Redesigning a nanobody against a DUF433 protein

The target is a DUF433 domain-containing protein from a Chloroflexota bacterium.

Target sequence: MATSKTKLHDERLIAEHVEPKDFRAGGRADARTSGGVPIWALIGHLRVVEGGVDEVASAYDLPREEVEAALAYYRRNKAYIDARLLLNSD

Starting nanobody, numbered sequentially: QVQLVESGGGLVQAGGSLRLSCAASGSTSGIFITGWYRQAPGKQRELVAVINDEGDKYYADSVEGRSTISSDNAKNTVYLQLSSLKPEDTAVYYCNALQVGSRYHRRLYKYWGQGTQVTVSS

Folding the sequences together gives this model.
Amino acid sequence: MATSKTKLHDERLIAEHVEPKDFRAGGRADARTSGGVPIWALIGHLRVVEGGVDEVASAYDLPREEVEAALAYYRRNKAYIDARLLLNSD
Amino acid sequence: QVQLVESGGGLVQAGGSLRLSCAASGSTSGIFITGWYRQAPGKQRELVAVINDEGDKYYADSVEGRSTISSDNAKNTVYLQLSSLKPEDTAVYYCNALQVGSRYHRRLYKYWGQGTQVTVSS
Repeated sequence: MATSKTKLHDERLIAEHVEPKDFRAGGRADARTSGGVPIWALIGHLRVVEGGVDEVASAYDLPREEVEAALAYYRRNKAYIDARLLLNSD
Repeated sequence: QVQLVESGGGLVQAGGSLRLSCAASGSTSGIFITGWYRQAPGKQRELVAVINDEGDKYYADSVEGRSTISSDNAKNTVYLQLSSLKPEDTAVYYCNALQVGSRYHRRLYKYWGQGTQVTVSS
């Protein structure tokens, strides 16, 4: 569930922290944070830790905001990220 | 801990339809993504379709408009309906799934079925 306030916050996070800014539809699965970490990798890691965003940010040596941006991006691109995660989870 | 069994494959004429089933059994709690892949002889395995536990769906360009993925949670089964089949769709179709383990086994687990053959004749 997203409110107008949450939607605007998510858009800001994505604009500030997710690369590239413009993709063809197929490229959405390979989006990365500004720190160079693939979104699908962060989402997979978030699924298995109990410490959430802080634990993942520490593990990847990223600002907390980049991990929050990965979540914001995932909320808009779940199917693409899930498909990519499915390919790489071994 | 989880077994995936595909069914519904077979020989079909071009233009026909098939419904593939991926039945999950065992400790299926925590499955959150199920996908279908296919592999033709001498080719790389390719993604066909994905469905997650919220009903979001993805289709590869090669089958978009000719396929529908769906789930029946009561039966722990994910379906792939293929229509307007072409000889190029001939392949072994595999389902796979991702599961988040319990808190005592917190990790992602991936399971593959053994596959079902789809053969489309001209």

All structures and binding outcomes here are computational predictions, and none has been measured.

In the model, does T34M+K110I tighten or loosen the starting complex?

Result: It is predicted to loosen it greatly, leaving no reliable pose. The nanobody's Thr34 only grazes the target's Leu86, but its Lys110 hydrogen-bonds to that residue's backbone and forms a salt bridge with the target's Asp90. An isoleucine side chain can do neither, which may explain the loss, though the bulkier methionine could contribute.

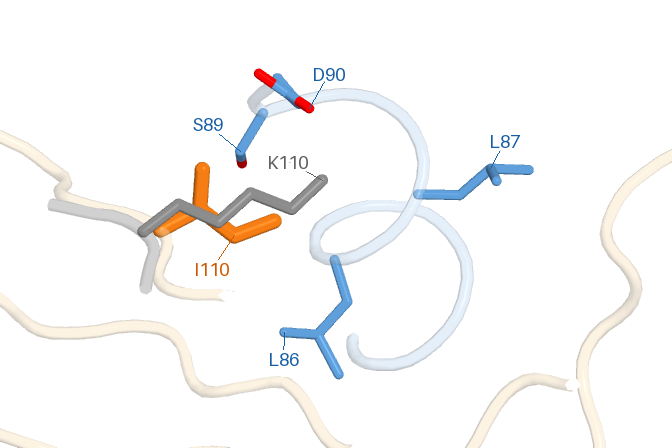
K110I near the target's Leu86, Ser89 and Asp90, with the old side chain gray, the new one orange and target residues blue. These views use one predicted model apiece and draw its polar contacts as dashes; the description keeps to bonds found in a majority of the models.

In what direction, if any, would D53N+N96S move binding?

Result: Sharply upward in the prediction, so this becomes the parent, the best design so far. Position 53 has no steady contact before or after. Ser96 touches the target's Leu86 less than asparagine did, and the Lys110 salt bridge disappears. Meanwhile, the nanobody's Leu47 and Asp56 gain packing against the target's Ala83 and Ala79, respectively. The smaller serine may let the surfaces settle together, but neither swap is tested alone.

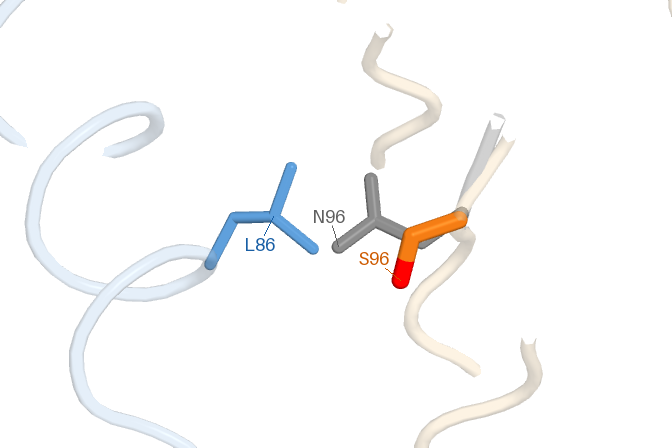
N96S beside the target's Leu86.

Does the F32S+G35S+N52G+D56L variant outperform the parent?

Result: No, its predicted binding is weaker. In the parent, Phe32 rests on the target's Arg47 and Leu85, Asn52 hydrogen-bonds to its Asp82, and Asp56 lies against its Lys78 and Ala79. The variant docks differently, with Leu56 on the target's Gly44 and His45 and the serines bonding to its Glu55 and Ala59. Losing the ring and the amide plausibly unseats the original arrangement.

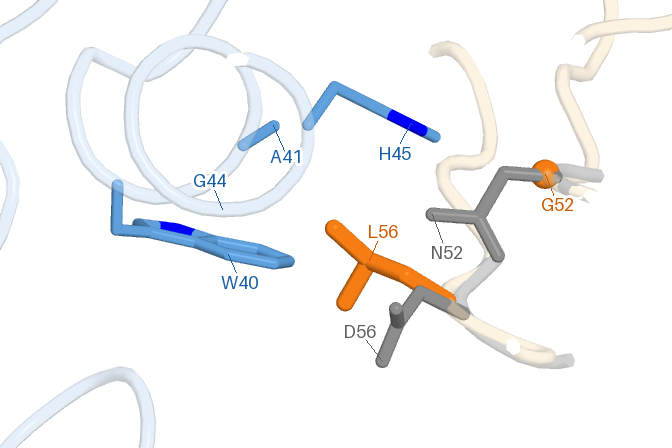
D56L and N52G near the target's Trp40, Gly44 and His45, with the parent overlaid on the variant's pose.

Which direction does binding move with I33W+T34Y+V100I+R107L?

Result: Steeply downward, the model predicts, with no dependable docking. The parent's Ile33 fits against the target's Asp82 and Leu86, and its Val100 against Arg47, while Thr34 and Arg107 are marginal. Neighboring large aromatics may crowd the target's helix, although the blame cannot be divided.

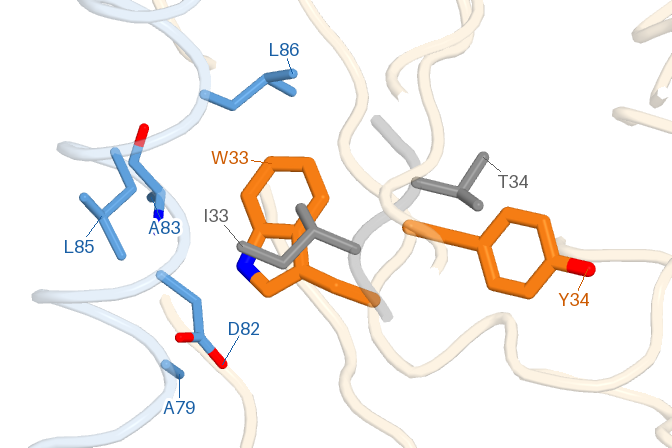
I33W and T34Y by the target's Asp82, Leu85 and Leu86.

Does F32A+T34S+N52K+V100W tighten or loosen the modelled complex?

Result: It loosens it severely, and the placement becomes uncertain. Alanine removes the ring that covers the target's Arg47 and Leu85, and tryptophan adds bulk beside that arginine. Lys52 could in principle pair with the target's Asp82, but it may be too long to replace asparagine's hydrogen bond.

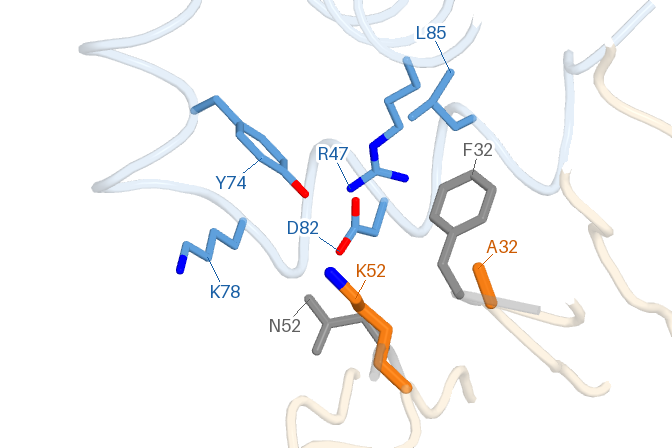
N52K and F32A near the target's Arg47, Lys78, Asp82 and Leu85.

Which way, if at all, would F32Y+Y58S shift binding?

Result: Far downward in the prediction. The nanobody's Tyr58 spans the target's Ala79, Tyr80 and Ala83, whereas serine reaches only Ala79. Tyr32 keeps the contact with the target's Arg47 but loses Leu85. Both swaps reduce nonpolar packing, a likely reason for the drop, since small alanines leave a flat patch that a ring covers well.

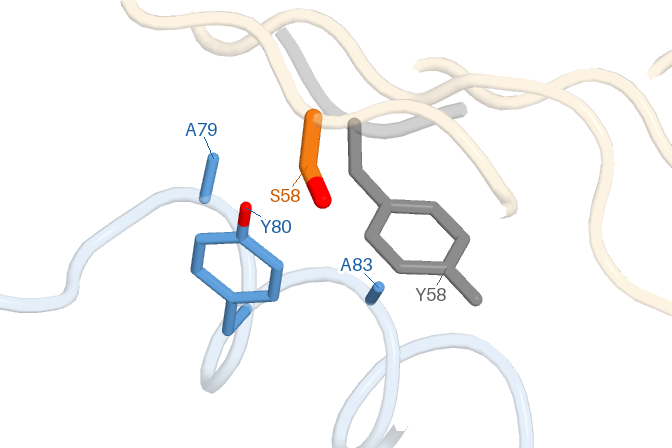
Y58S facing the target's Ala79, Tyr80 and Ala83.

Does S29A+D56V+K57T+L108I bind better than the parent?

Result: Yes, it is predicted to, and it becomes the new parent. Ile108 reaches the target's Gly44 and Val48, where the parent's leucine packs only on Val48. Val56 keeps aspartate's contacts with the target's Lys78 and Ala79, perhaps suiting their hydrocarbon portions better. The nanobody's Val50 also picks up the target's Leu86, while positions 29 and 57 remain peripheral. Closer nonpolar packing is a reasonable reading, but the credit is shared.

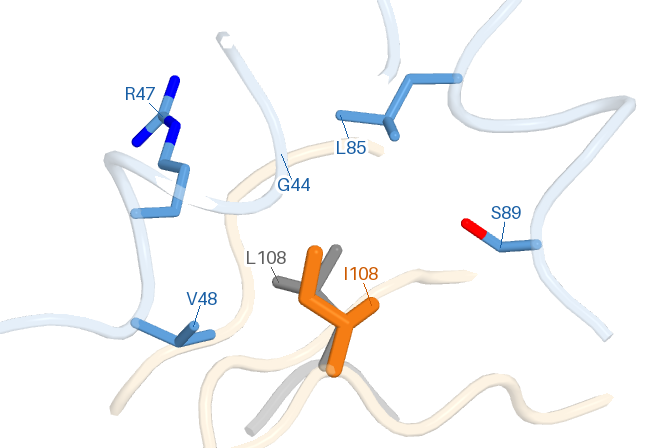
L108I near the target's Gly44, Arg47 and Val48.

Where does binding go with L98G+I108V?

Result: Predicted binding falls a long way, and no convincing complex forms. The nanobody's Leu98 nestles against the target's Leu85, Leu86 and Ser89, and glycine has no side chain to fill that space. Valine also shortens the reach toward the target's Gly44 and Val48. Together they probably hollow out the CDR3 contact surface.

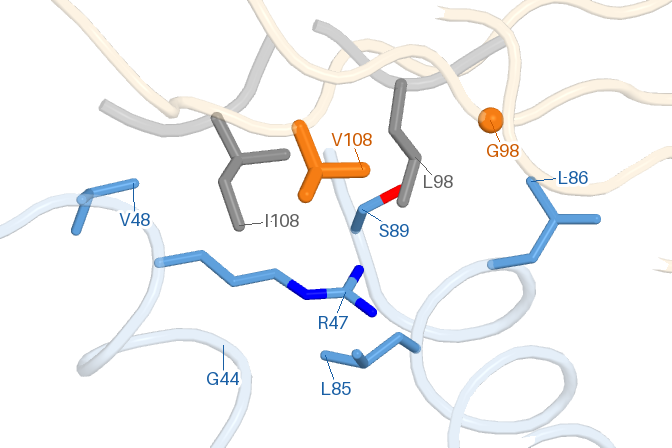
I108V and L98G near the target's Gly44, Val48, Leu85 and Leu86.

In the model, does G35I+V56E+Y58W+K110L make the complex tighter or looser?

Result: Much looser in the prediction, with no trustworthy pose. The parent's Lys110 now hydrogen-bonds to the backbone of the target's Leu86 and Ser89, which leucine's side chain cannot do. Ile35 adds bulk near that same Leu86, while Glu56 and Trp58 change the charge and shape presented to the target's Lys78 to Ala83 stretch. Any of these could hurt.

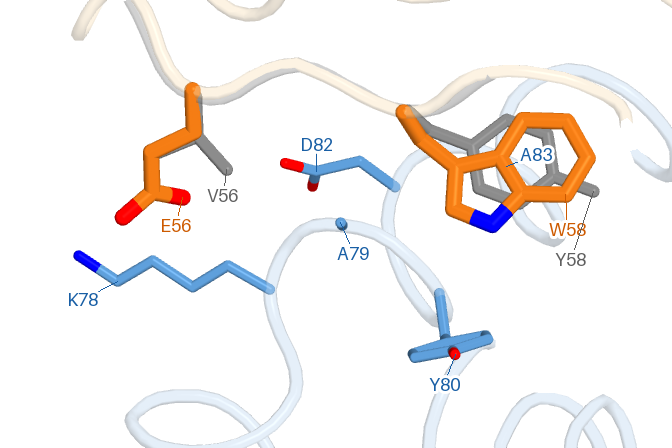
Y58W and V56E near the target's Lys78, Ala79, Tyr80 and Ala83, with the variant overlaid on the parent's pose.

In what direction, if any, would F32R+V56L+T57I+L98Y take binding?

Result: Strongly downward, as modelled. The nanobody adopts another pose. Arg32 trades the target's Arg47 and Leu85 for Val48, Leu56 moves to a patch including its Trp40 and His45, and Tyr98 leaves its Leu85 and Leu86 for Glu55, Ser58 and Ala59. Placing arginine opposite arginine may help drive the move. Plentiful new contacts need not mean a better design.

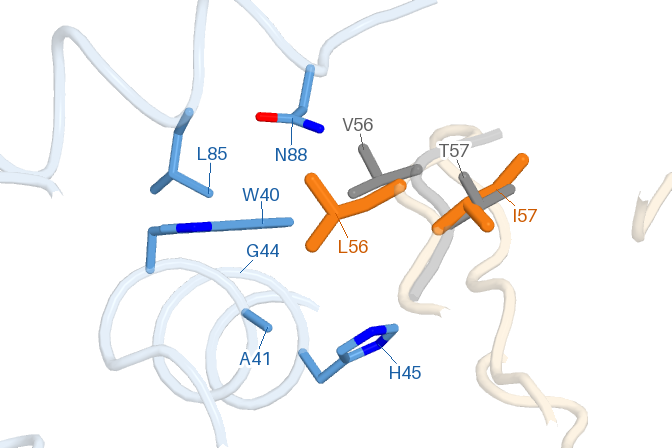
V56L and T57I near the target's Trp40, His45 and Asn88, with the parent overlaid on the variant's pose.

Does the T57E+L98Y+R103Y+I108Y variant beat the parent?

Result: No, it is predicted to bind far more weakly, and its position is unresolved. The parent's Thr57 and Arg103 only brush the target, but Leu98 and Ile108 sit against its helices. Tyrosines at those packed positions may be too large and too polar at the tip.

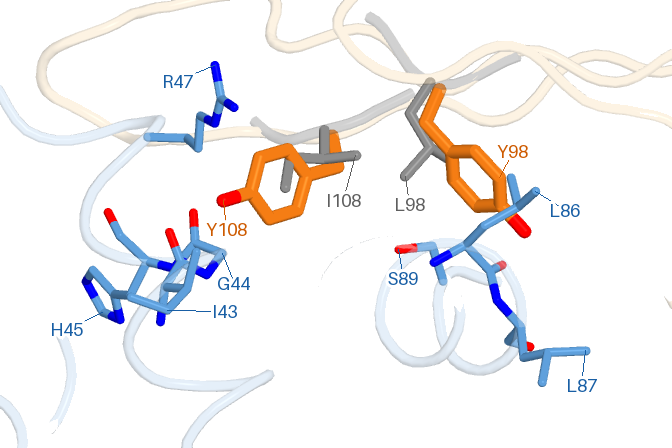
L98Y and I108Y near the target's Gly44, Arg47 and Leu86, with the variant overlaid on the parent's pose.

Which direction does binding move with T34V+S102P?

Result: Nowhere; predicted binding stays about flat, and the parent is kept. Neither position holds a steady contact before or after. The nanobody's Lys110 regains its salt bridge to the target's Asp90 but loses its bond to Ser89, and the nanobody's Val50 slips off Leu86. These shifts may cancel.

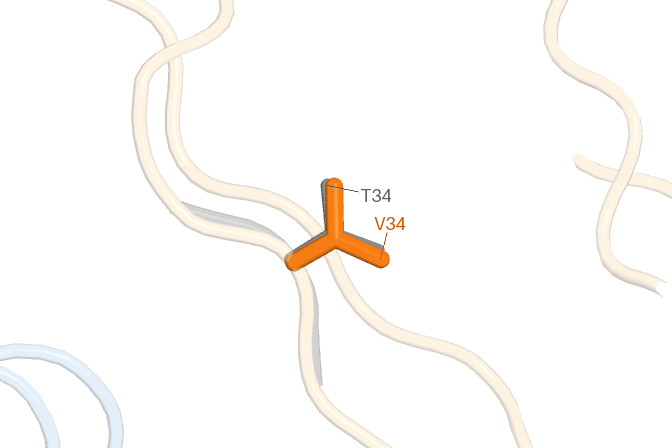
T34V, with no target residue close enough to draw.

Does S102P+Y104P tighten or loosen the computed complex?

Result: Neither; it is essentially unchanged. Both CDR3 positions stay clear of the target, which probably explains why they accept proline's restricted backbone. The nanobody's Val100 gains contact with the target's Val48 without a clear benefit.

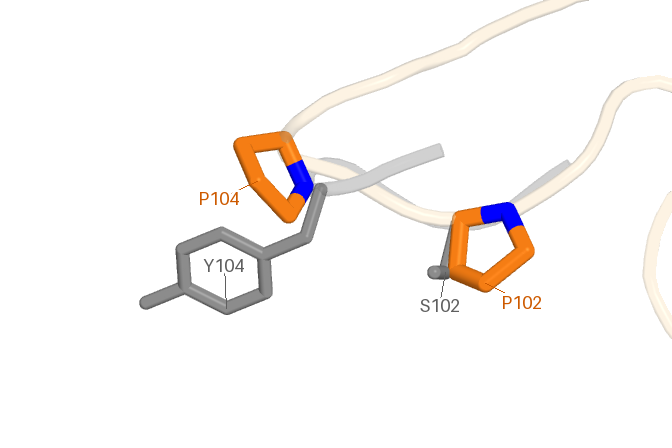
S102P and Y104P, with no target residue in drawing range.

Would T34V+Y104P move binding up, down or not at all?

Result: It stays put in the prediction. Again, neither position engages the target. The salt bridge from the nanobody's Lys110 to the target's Asp90 returns, suggesting that this charge pair does little to separate these designs.

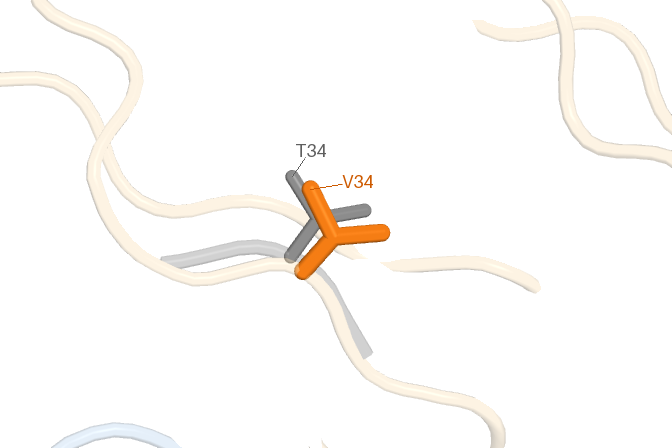
T34V, with no target residue near enough to show.

Does I33L+G55D outperform the parent?

Result: No, it underperforms in the model. The nanobody's Ile33 packs against the target's Asp82 and Leu86. Leucine, the same size but branched farther out, keeps Asp82 and exchanges Leu86 for Leu85. Position 55 makes no steady contact either way, so the altered fit at 33 is the likelier cause.

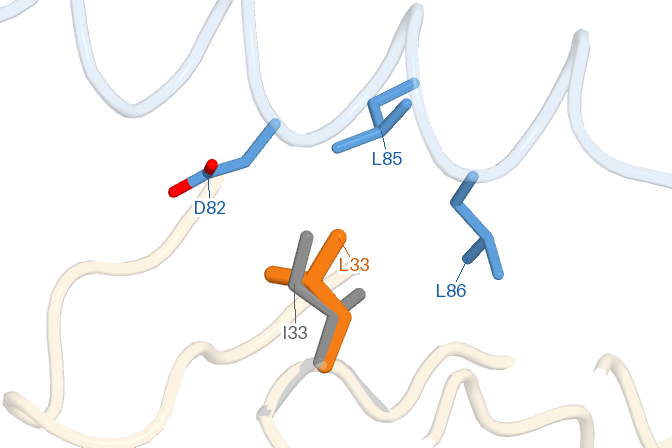
I33L beside the target's Asp82, Leu85 and Leu86.

Which way does binding go with G55D+H105P?

Result: Predicted binding stays about level. Both positions remain off the interface, and the nanobody's Arg106 adds packing on the target's Val48. Since G55D is tolerated here, suspicion for the previous step's loss falls more firmly on I33L.

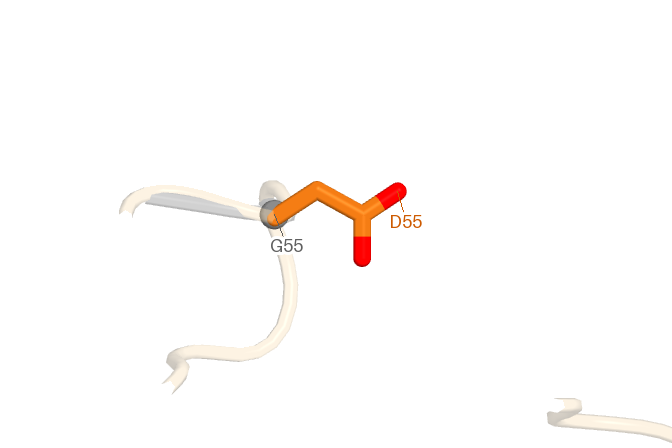
G55D, with no target residue close enough to draw.

In the model, does F32M+I33L+L98F+R106S tighten or loosen the complex?

Result: It loosens it drastically, and no credible pose emerges. Positions 32, 33 and 98 together enclose the target's Leu85 and Leu86, and serine is probably too short to keep Arg106's hydrogen bond to the backbone of the target's Val48. The first three swaps remain hydrophobic, hinting that shape matters too, though the lost bond clouds that reading.

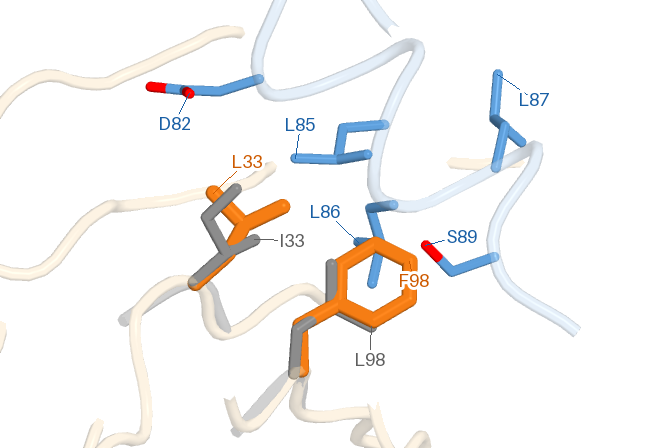
L98F and I33L near the target's Asp82, Leu85 and Leu86, with the variant overlaid on the parent's pose.

In what direction, if any, would N52Q+L98E move binding?

Result: Far downward in the prediction, again without a settled pose. Glutamate puts a charge where the nanobody's Leu98 meets the target's Leu85 and Leu86, which is likely costly. Glutamine keeps the amide of Asn52, but its extra length may spoil the hydrogen bond to the target's Asp82.

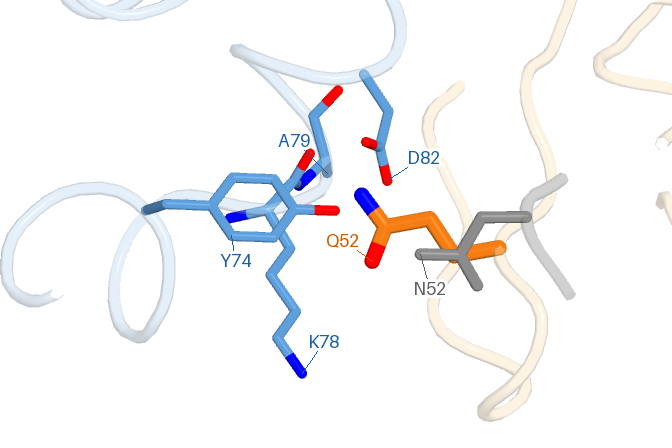
N52Q near the target's Lys78 and Asp82, with the variant overlaid on the parent's pose.

The best design overall carries D53N+N96S from the second step and S29A+D56V+K57T+L108I from the seventh. It is predicted to bind far better than the start, with a confidently modelled interface.

Final sequence: QVQLVESGGGLVQAGGSLRLSCAASGSTAGIFITGWYRQAPGKQRELVAVINNEGVTYYADSVEGRSTISSDNAKNTVYLQLSSLKPEDTAVYYCSALQVGSRYHRRIYKYWGQGTQVTVSS

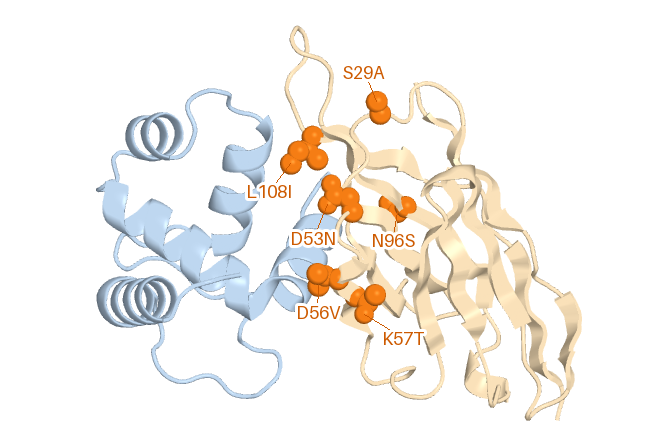
The final complex, with the target pale blue, the nanobody pale orange and side chains that differ from the start as orange spheres.

The predictions favor a closely fitted nonpolar surface around the target's Leu85 and Leu86, supplied by the nanobody's Phe32, Ile33 and Leu98, with a small serine at 96. Its Tyr37, Leu47 and Val50, never swapped, extend that surface over the target's Ala83, Leu86 and Leu87. The nanobody's Tyr58 and Val56 cover the patch around the target's Ala79, while its Val100 and Ile108 offer compact, branched side chains to the helix bearing Gly44, Arg47 and Val48.

Polar contacts complete the modelled interface. The nanobody's Asn52 offers a short amide to the target's Asp82, and its Glu54 pairs with Lys78. Its long Arg106 and Lys110 reach the target's backbone at Val48 and at Leu86 and Ser89, respectively.

Because the swaps come in groups, individual rules remain inferences. The predictions discourage losing the rings at nanobody positions 32 and 58, reshaping 33, giving up the hydrogen bonds at 52 and 110, and putting glycine, aromatics or charge at 98. Swaps at 55, 102, 104 and 105, which lack steady target contacts, appear tolerated but bring no predicted gain.